The target is YceD, the large ribosomal RNA subunit accumulation protein of Gammaproteobacteria.

Target sequence: MSASFPDLLDPKKAVAQRAVFEGEFALRRLPRLSQLLWRAEGEVPVEAVADPSGGLVRYRFEFGSDPDGRATVIGAVEANLPLRCQRCFERYDLAVNTEVSLALVTGLDEANALPPQYEPLMIEDRLMRPADLVEDELILAVPAIPRHPEGECEPPRVRAADASAPVRQQTLAPVEEASRHPFESLAALKTTRDDPESQD

Starting minibinder: MVELARSERRALALIRLPDGSEYYGLVKASEVEPGEYTAVREGDFAILYDENGNFVARVILPSSSAPVRVSPRRR

Backbone model:
Amino acid sequence: MSASFPDLLDPKKAVAQRAVFEGEFALRRLPRLSQLLWRAEGEVPVEAVADPSGGLVRYRFEFGSDPDGRATVIGAVEANLPLRCQRCFERYDLAVNTEVSLALVTGLDEANALPPQYEPLMIEDRLMRPADLVEDELILAVPAIPRHPEGECEPPRVRAADASAPVRQQTLAPVEEASRHPFESLAALKTTRDDPESQD
Amino acid sequence: MVELARSERRALALIRLPDGSEYYGLVKASEVEPGEYTAVREGDFAILYDENGNFVARVILPSSSAPVRVSPRRR
């Protein structure tokens, strides 16, 4: 069955029906994730949001029960996320292919009692937004400090902070705390910070 | 104040603010321990900072759809 997610769904009813949802949609339709994705400079208007070059996500989620009667959702999500590298400040794509086994819970006590193979899906209301299942997986896959794979980029030689000031959406983050890469370069040289090491 | 239910890869976080509001959200399991933090809401995320002002984690909040009535504590 290739039914797409509805806008709102009753997770307990979906579990009872053993409903399966699968399909694909544009990443830009995910509002929380979009805050973390690379954006063209200057803030492209609505047209860019409709542009499929921003990427698609494919998903499959199966609601059901485990042998002990626990309500579960087994999901798989696949996408390439366009991100802004915090080392060179250029776009790169992060491939995501994750699987998750969720169990429905109504609070922390129940979540803490789950067997280790399950992760909690908190249900606070009778209806939920099923697209959040996909979006949550993708957001959790975004690194705190996005960067190209090792060796595939280098820090810029000019003041990158000025160049990137207008577009720092990825700054949810923790950009700075993890950036001790190469460089910090003191010695390396760059501009320096003065360089102490020149052996004066 | 943050309480957690941790699993292998993610944790369900309950964030209680001084004004009495409560939020549930998701965070990577490795990023947060239970405890006191400064929490700042930025859209659909709650950003946690430690007592020294250092970033600790971002907590993923539910989409900005209709709010659930789980939090209204009553007085």

All structures and outcomes here are computed, so the verdicts reflect predicted interfaces and not measured affinities.

## Leucine at three positions

What happens when the binder takes alanine 5 to leucine, lysine 28 to leucine and isoleucine 60 to leucine? The modelled interface deteriorates, and the starting design remains the parent.

In that design, Ala5 rests against the target's Leu108, Ala111 and Asn112. Lys28 lies on target Leu140 and hydrogen-bonds to the Val142 backbone, while Ile60 touches Ile139 and Leu140. Leucine's side chain cannot make that hydrogen bond, but the variant has no reliable placement, so the cause remains open.

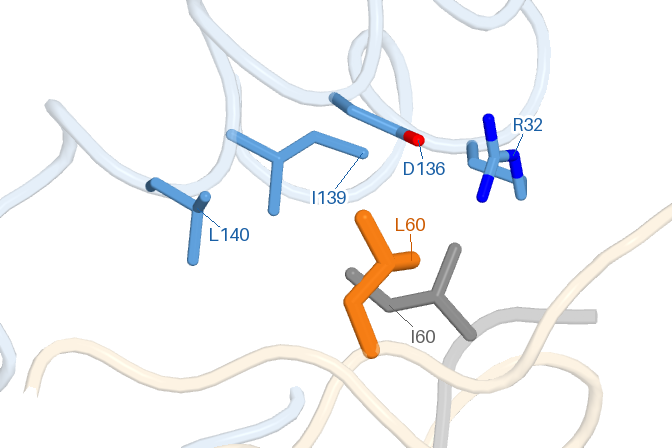
Isoleucine 60 to leucine near Arg32, Asp136, Ile139 and Leu140, with the old side chain gray, the new one orange and target residues blue. Here and below, any dashes link polar atoms that lie close in one sampled model; only those that persist from model to model count as bonds in the text.

## Positions 3, 5 and 27

How do glutamate 3 to lysine, alanine 5 to valine and valine 27 to phenylalanine fare together? They are predicted to be severely damaging.

The parent's Glu3 and Ala5 both meet target Leu108, and Val27 grazes Leu140. The variant reverses a charge and enlarges two side chains, but its docking is too uncertain to show which matters.

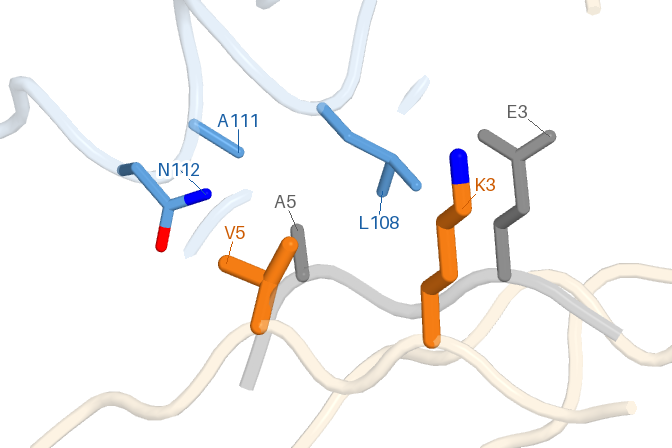
Alanine 5 to valine and glutamate 3 to lysine beside target Leu108, Ala111 and Asn112.

## The ring at 45

What about phenylalanine 45 to leucine alone? This is a poorer predicted binder.

Phe45 sits against the target's Arg32, Leu36 and Ile139. An aromatic ring offers a broad face to arginine and aliphatic neighbours, which leucine may fail to match, though no dependable pose emerges to confirm this.

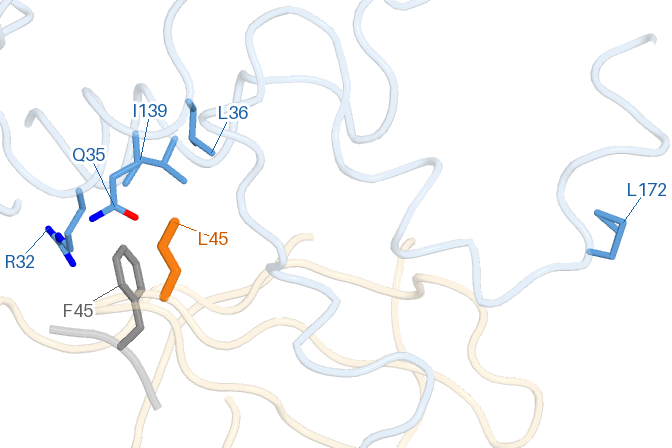
Phenylalanine 45 to leucine near target Arg32, Gln35, Leu36 and Ile139.

## Positions 3, 27 and 63

Does it help to combine glutamate 3 to phenylalanine, valine 27 to glutamine and serine 63 to threonine? No, the modelled interface deteriorates.

The binder gives up Glu3, which touches target Leu108, and two marginal contacts: Val27 near Leu140, and Ser63 near Arg32, Arg129 and Asp132. The new side chains cannot be placed with confidence, leaving the decline unexplained.

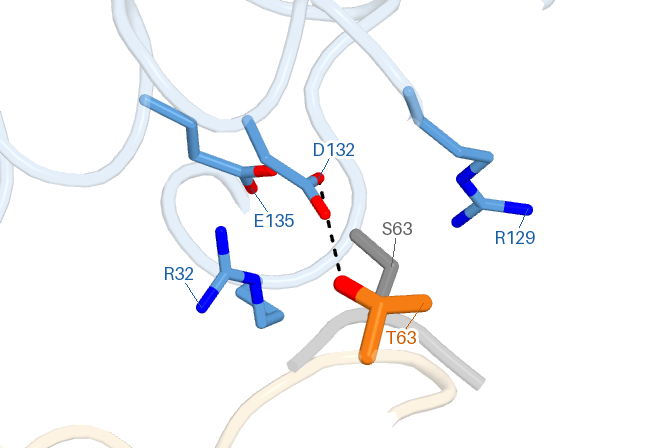
Serine 63 to threonine near target Arg32, Arg129, Asp132 and Glu135.

## The first strand

What does leucine 4 to phenylalanine do? It is predicted to be strongly advantageous, and this variant becomes the parent.

Both side chains only brush the target's Leu108 and Asn112, so contacts do not explain the gain. The ring might steady the binder's own first strand, but that is conjecture.

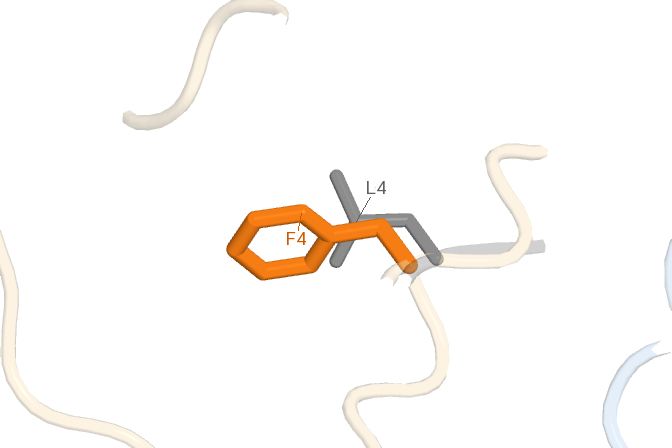
Leucine 4 to phenylalanine, with the old binder overlaid on the new pose and no target residue near enough to draw.

## Three arginines

Next come leucine 12 to arginine, glutamate 42 to arginine and proline 62 to arginine: how does the interface respond? It deteriorates sharply in the model.

Leu12 lay against the target's Leu108, Pro120 and Met122, a hydrophobic patch ill suited to a charge, and its replacement keeps only Pro120. Binder Arg62 gains a salt bridge to Asp136 but approaches the like-charged Arg32, while position 42 stays clear of the target. The binder shifts and its Ser7 loses a hydrogen bond to Glu119. Either Arg12 or Arg62 could be responsible.

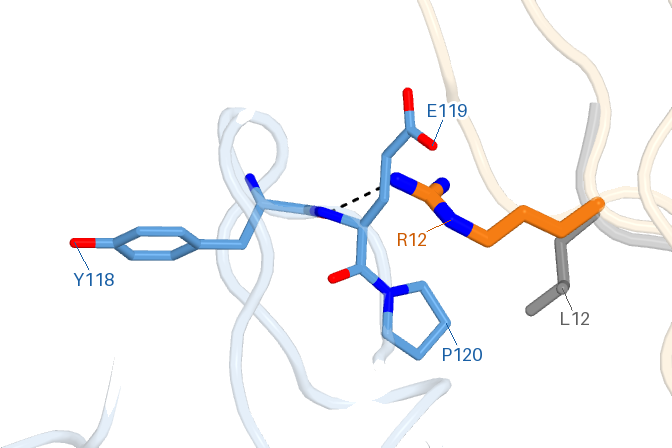
Leucine 12 to arginine near target Tyr118, Glu119 and Pro120, with the old binder overlaid on the new pose.

## Positions 3, 24 and 55

What follows from glutamate 3 to leucine, tyrosine 24 to histidine and phenylalanine 55 to glycine? The result is a much poorer predicted binder.

Tyr24 spanned the target's Leu108, Met122 and Glu124, and the smaller histidine misses Glu124. Gly55 abandons the contact with target Ala173 and Pro174, and Leu3 makes no lasting contact. As the pose moves, the binder's Arg9 and Arg10 lose their backbone hydrogen bonds to Glu119.

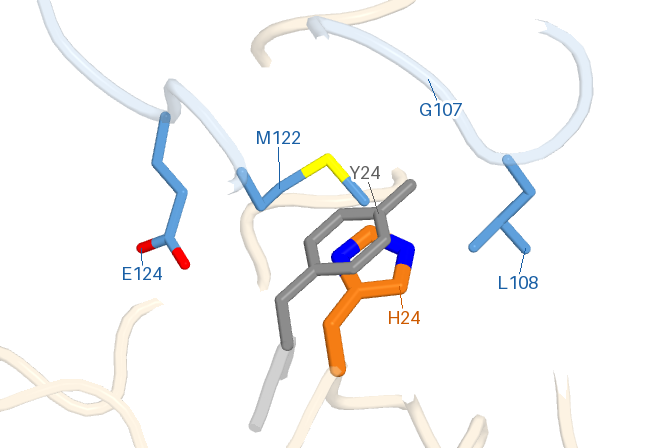
Tyrosine 24 to histidine beside target Gly107, Leu108, Met122 and Glu124.

## Positions 14 and 28

How does the pairing of leucine 14 to methionine and lysine 28 to isoleucine perform? It is predicted to be very damaging.

Met14 still touches target Leu108 and Ile28 still touches Leu140, but isoleucine has no amine to bond with the Val142 backbone. The binder moves, breaking the hydrogen bonds from its Ser7, Arg9 and Arg10 to Glu119. Losing the lysine is a plausible cause, although it is not tested alone.

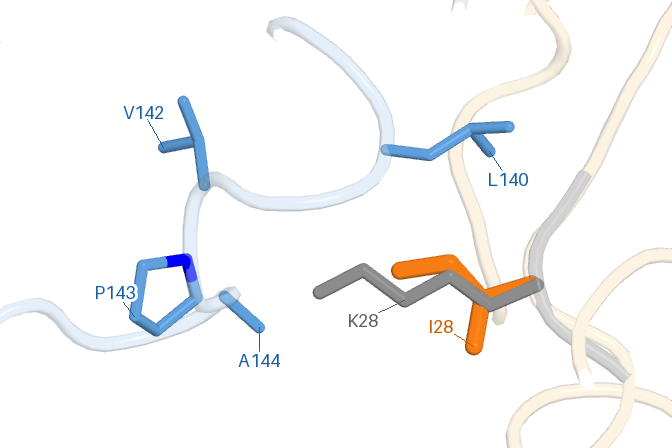
Lysine 28 to isoleucine near target Leu140, Val142, Pro143 and Ala144.

## Positions 5, 9 and 24

And alanine 5 to isoleucine, arginine 9 to tyrosine and tyrosine 24 to tryptophan? The modelled interface deteriorates greatly.

Trp24 gains a hydrogen bond to target Glu124, but both it and Ile5 lose Leu108. In the shifted pose, binder positions 9 and 10 no longer make backbone bonds to Glu119. New contacts with target Ala144 apparently do not compensate.

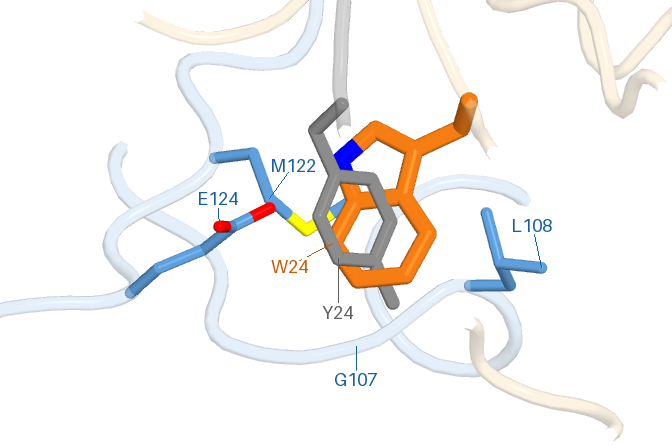
Tyrosine 24 to tryptophan beside target Gly107, Leu108, Met122 and Glu124.

## Positions 8 and 58

What comes of glutamate 8 to proline with arginine 58 to methionine? The pair is predicted to be advantageous and passes into the new parent.

Arg58 only skimmed the target's Leu36 and Ala173, whereas methionine settles against Leu36 and Phe183, fitting company for a nonpolar side chain. Pro8 lightly touches target Pro116, Tyr118 and Glu119. It may stiffen its loop, and it removes a negative charge near Glu119. Either substitution could account for the gain.

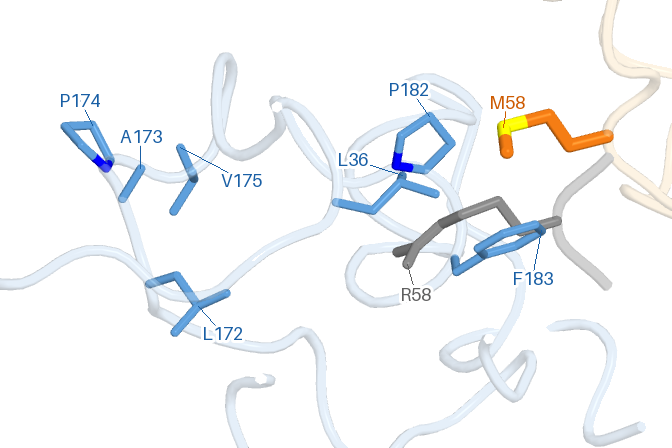
Arginine 58 to methionine among target residues including Leu36, Ala173 and Phe183.

## The loop at 63

Does serine 63 to valine matter by itself? It is predicted to be tolerated, with essentially no change, so the parent stays.

Serine hardly reached the target's Arg32 and Arg129, while valine nestles against both and Pro31. That extra contact brings no evident benefit.

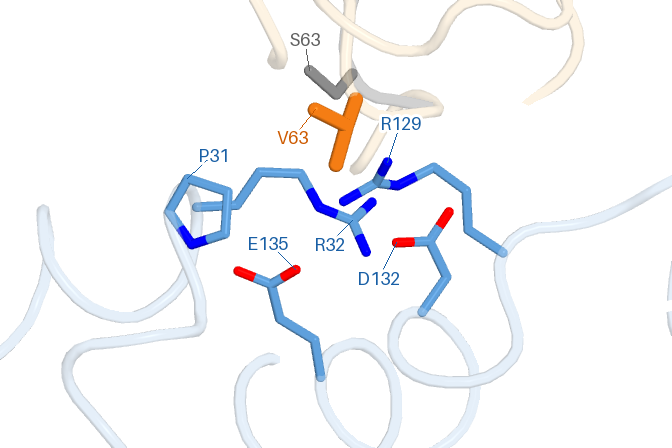
Serine 63 to valine near target Pro31, Arg32, Arg129 and Asp132.

## Positions 26, 46 and 63

What if serine 63 to valine comes with leucine 26 to valine and alanine 46 to isoleucine? This is a better predicted binder, and all three carry forward.

Val26 eases away from target Asp136, and position 46 remains off the interface. The pose adjusts: Val63 now adds a backbone hydrogen bond to Asp132, and the binder's Arg9 forms a salt bridge with Glu137. Since Val63 alone was neutral, the gain seems to need at least one of its companions.

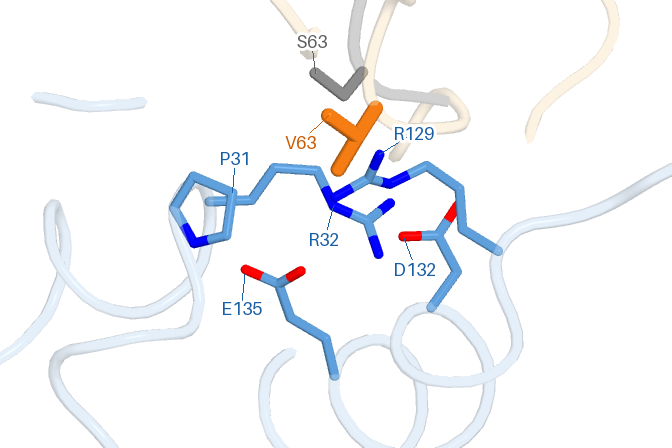
Serine 63 to valine in the combined variant, near target Pro31, Arg32, Arg129 and Asp132.

## The side chain at 10

How does arginine 10 to tyrosine compare? It is predicted to be damaging.

Arg10 forms salt bridges with the target's Glu119 and Glu137. Tyrosine keeps the backbone bond to Glu119 and hydrogen-bonds to Glu137, but loses both salt bridges and the Pro120 contact as the pose shifts. This acidic spot appears to prefer a positive charge.

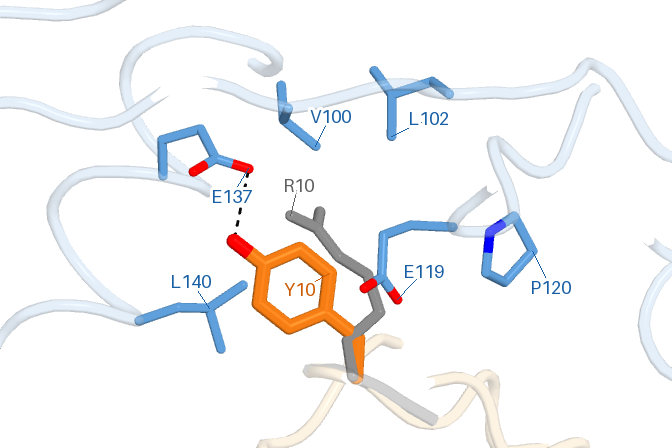
Arginine 10 to tyrosine near target Glu119, Pro120, Glu137 and Leu140.

## Positions 27, 44 and 45

What do valine 27 to isoleucine, aspartate 44 to glutamate and phenylalanine 45 to valine produce? The modelled interface deteriorates substantially.

Positions 27 and 44 keep their contacts with target Leu140 and Arg32 respectively, but Val45 loses the ring's contact with Arg32. The binder's Tyr24 also slips off Glu124. Given the earlier leucine result at 45, ring loss is the likeliest contributor.

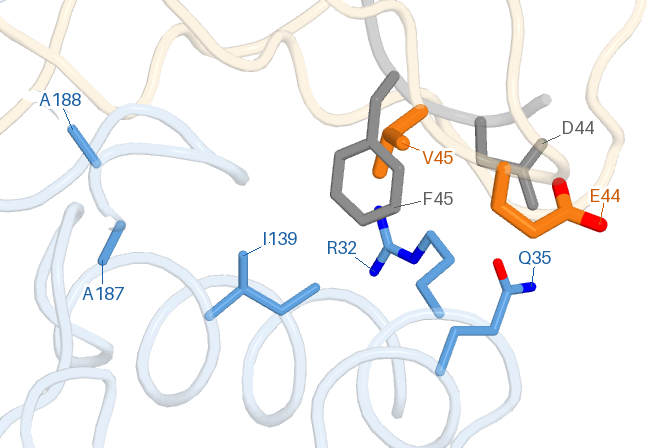
Phenylalanine 45 to valine and aspartate 44 to glutamate near target Arg32, Gln35 and Ile139.

## Positions 5, 8 and 63

What is the effect of alanine 5 to tyrosine, proline 8 to arginine and valine 63 to serine? They give a far poorer predicted binder, and the parent is kept.

Tyr5 loses alanine's hold on target Leu108, Ala111 and Asn112, perhaps through sheer bulk. Ser63 retains only Arg32. Arg8 reaches the target's Leu114 backbone, but the binder moves and its Ser7 and Arg9 lose their bonds to Glu119.

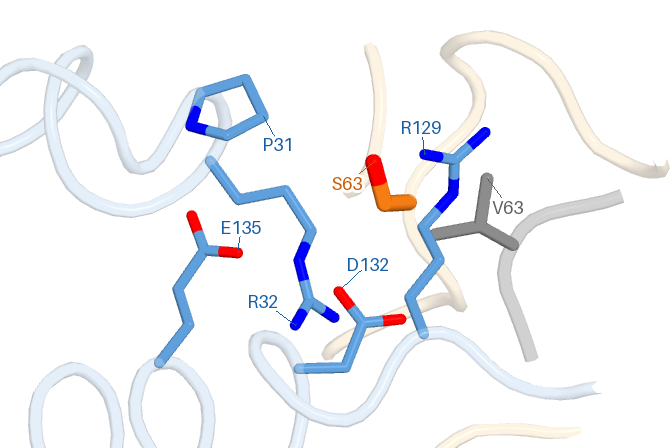
Valine 63 to serine near target Pro31, Arg32, Arg129 and Asp132.

## What the predictions favor

The best design carries Phe4, Pro8, Val26, Ile46, Met58 and Val63. Its interface is confidently modelled, and it is a far better predicted binder than the start.

Final sequence: MVEFARSPRRALALIRLPDGSEYYGVVKASEVEPGEYTAVREGDFIILYDENGNFVAMVILPVSSAPVRVSPRRR

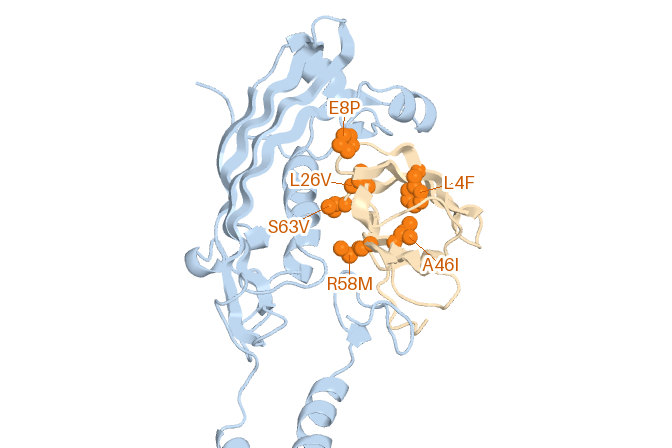
The final complex, with the target pale blue, the binder pale orange and side chains that differ from the start as orange spheres.

Around the target's Leu108, Pro120 and Met122, the predictions favor the binder's small Ala5, hydrophobic Leu12 and Leu14, and aromatic Tyr24. At target Glu119 and Glu137, they favor hydrogen bonds from Ser7 and the backbone of positions 9 and 10, along with a positive side chain at 10. Lys28 supplies a donor for the target's Val142 backbone. Near target Arg32 and Leu36, they favor a ring at 45 and nonpolar Met58, Ile60 and Val63. Phe4 is also favored, despite scant contact.

The clearest things to avoid are leucine at 45 and tyrosine at 10. Bulk at 5, charge at 12 or 62, and a hydrophobic residue at 28 also look unfavorable, though each appears only alongside other substitutions. Most of the large predicted losses with a readable pose break hydrogen bonds to target Glu119, so those are worth checking after any change.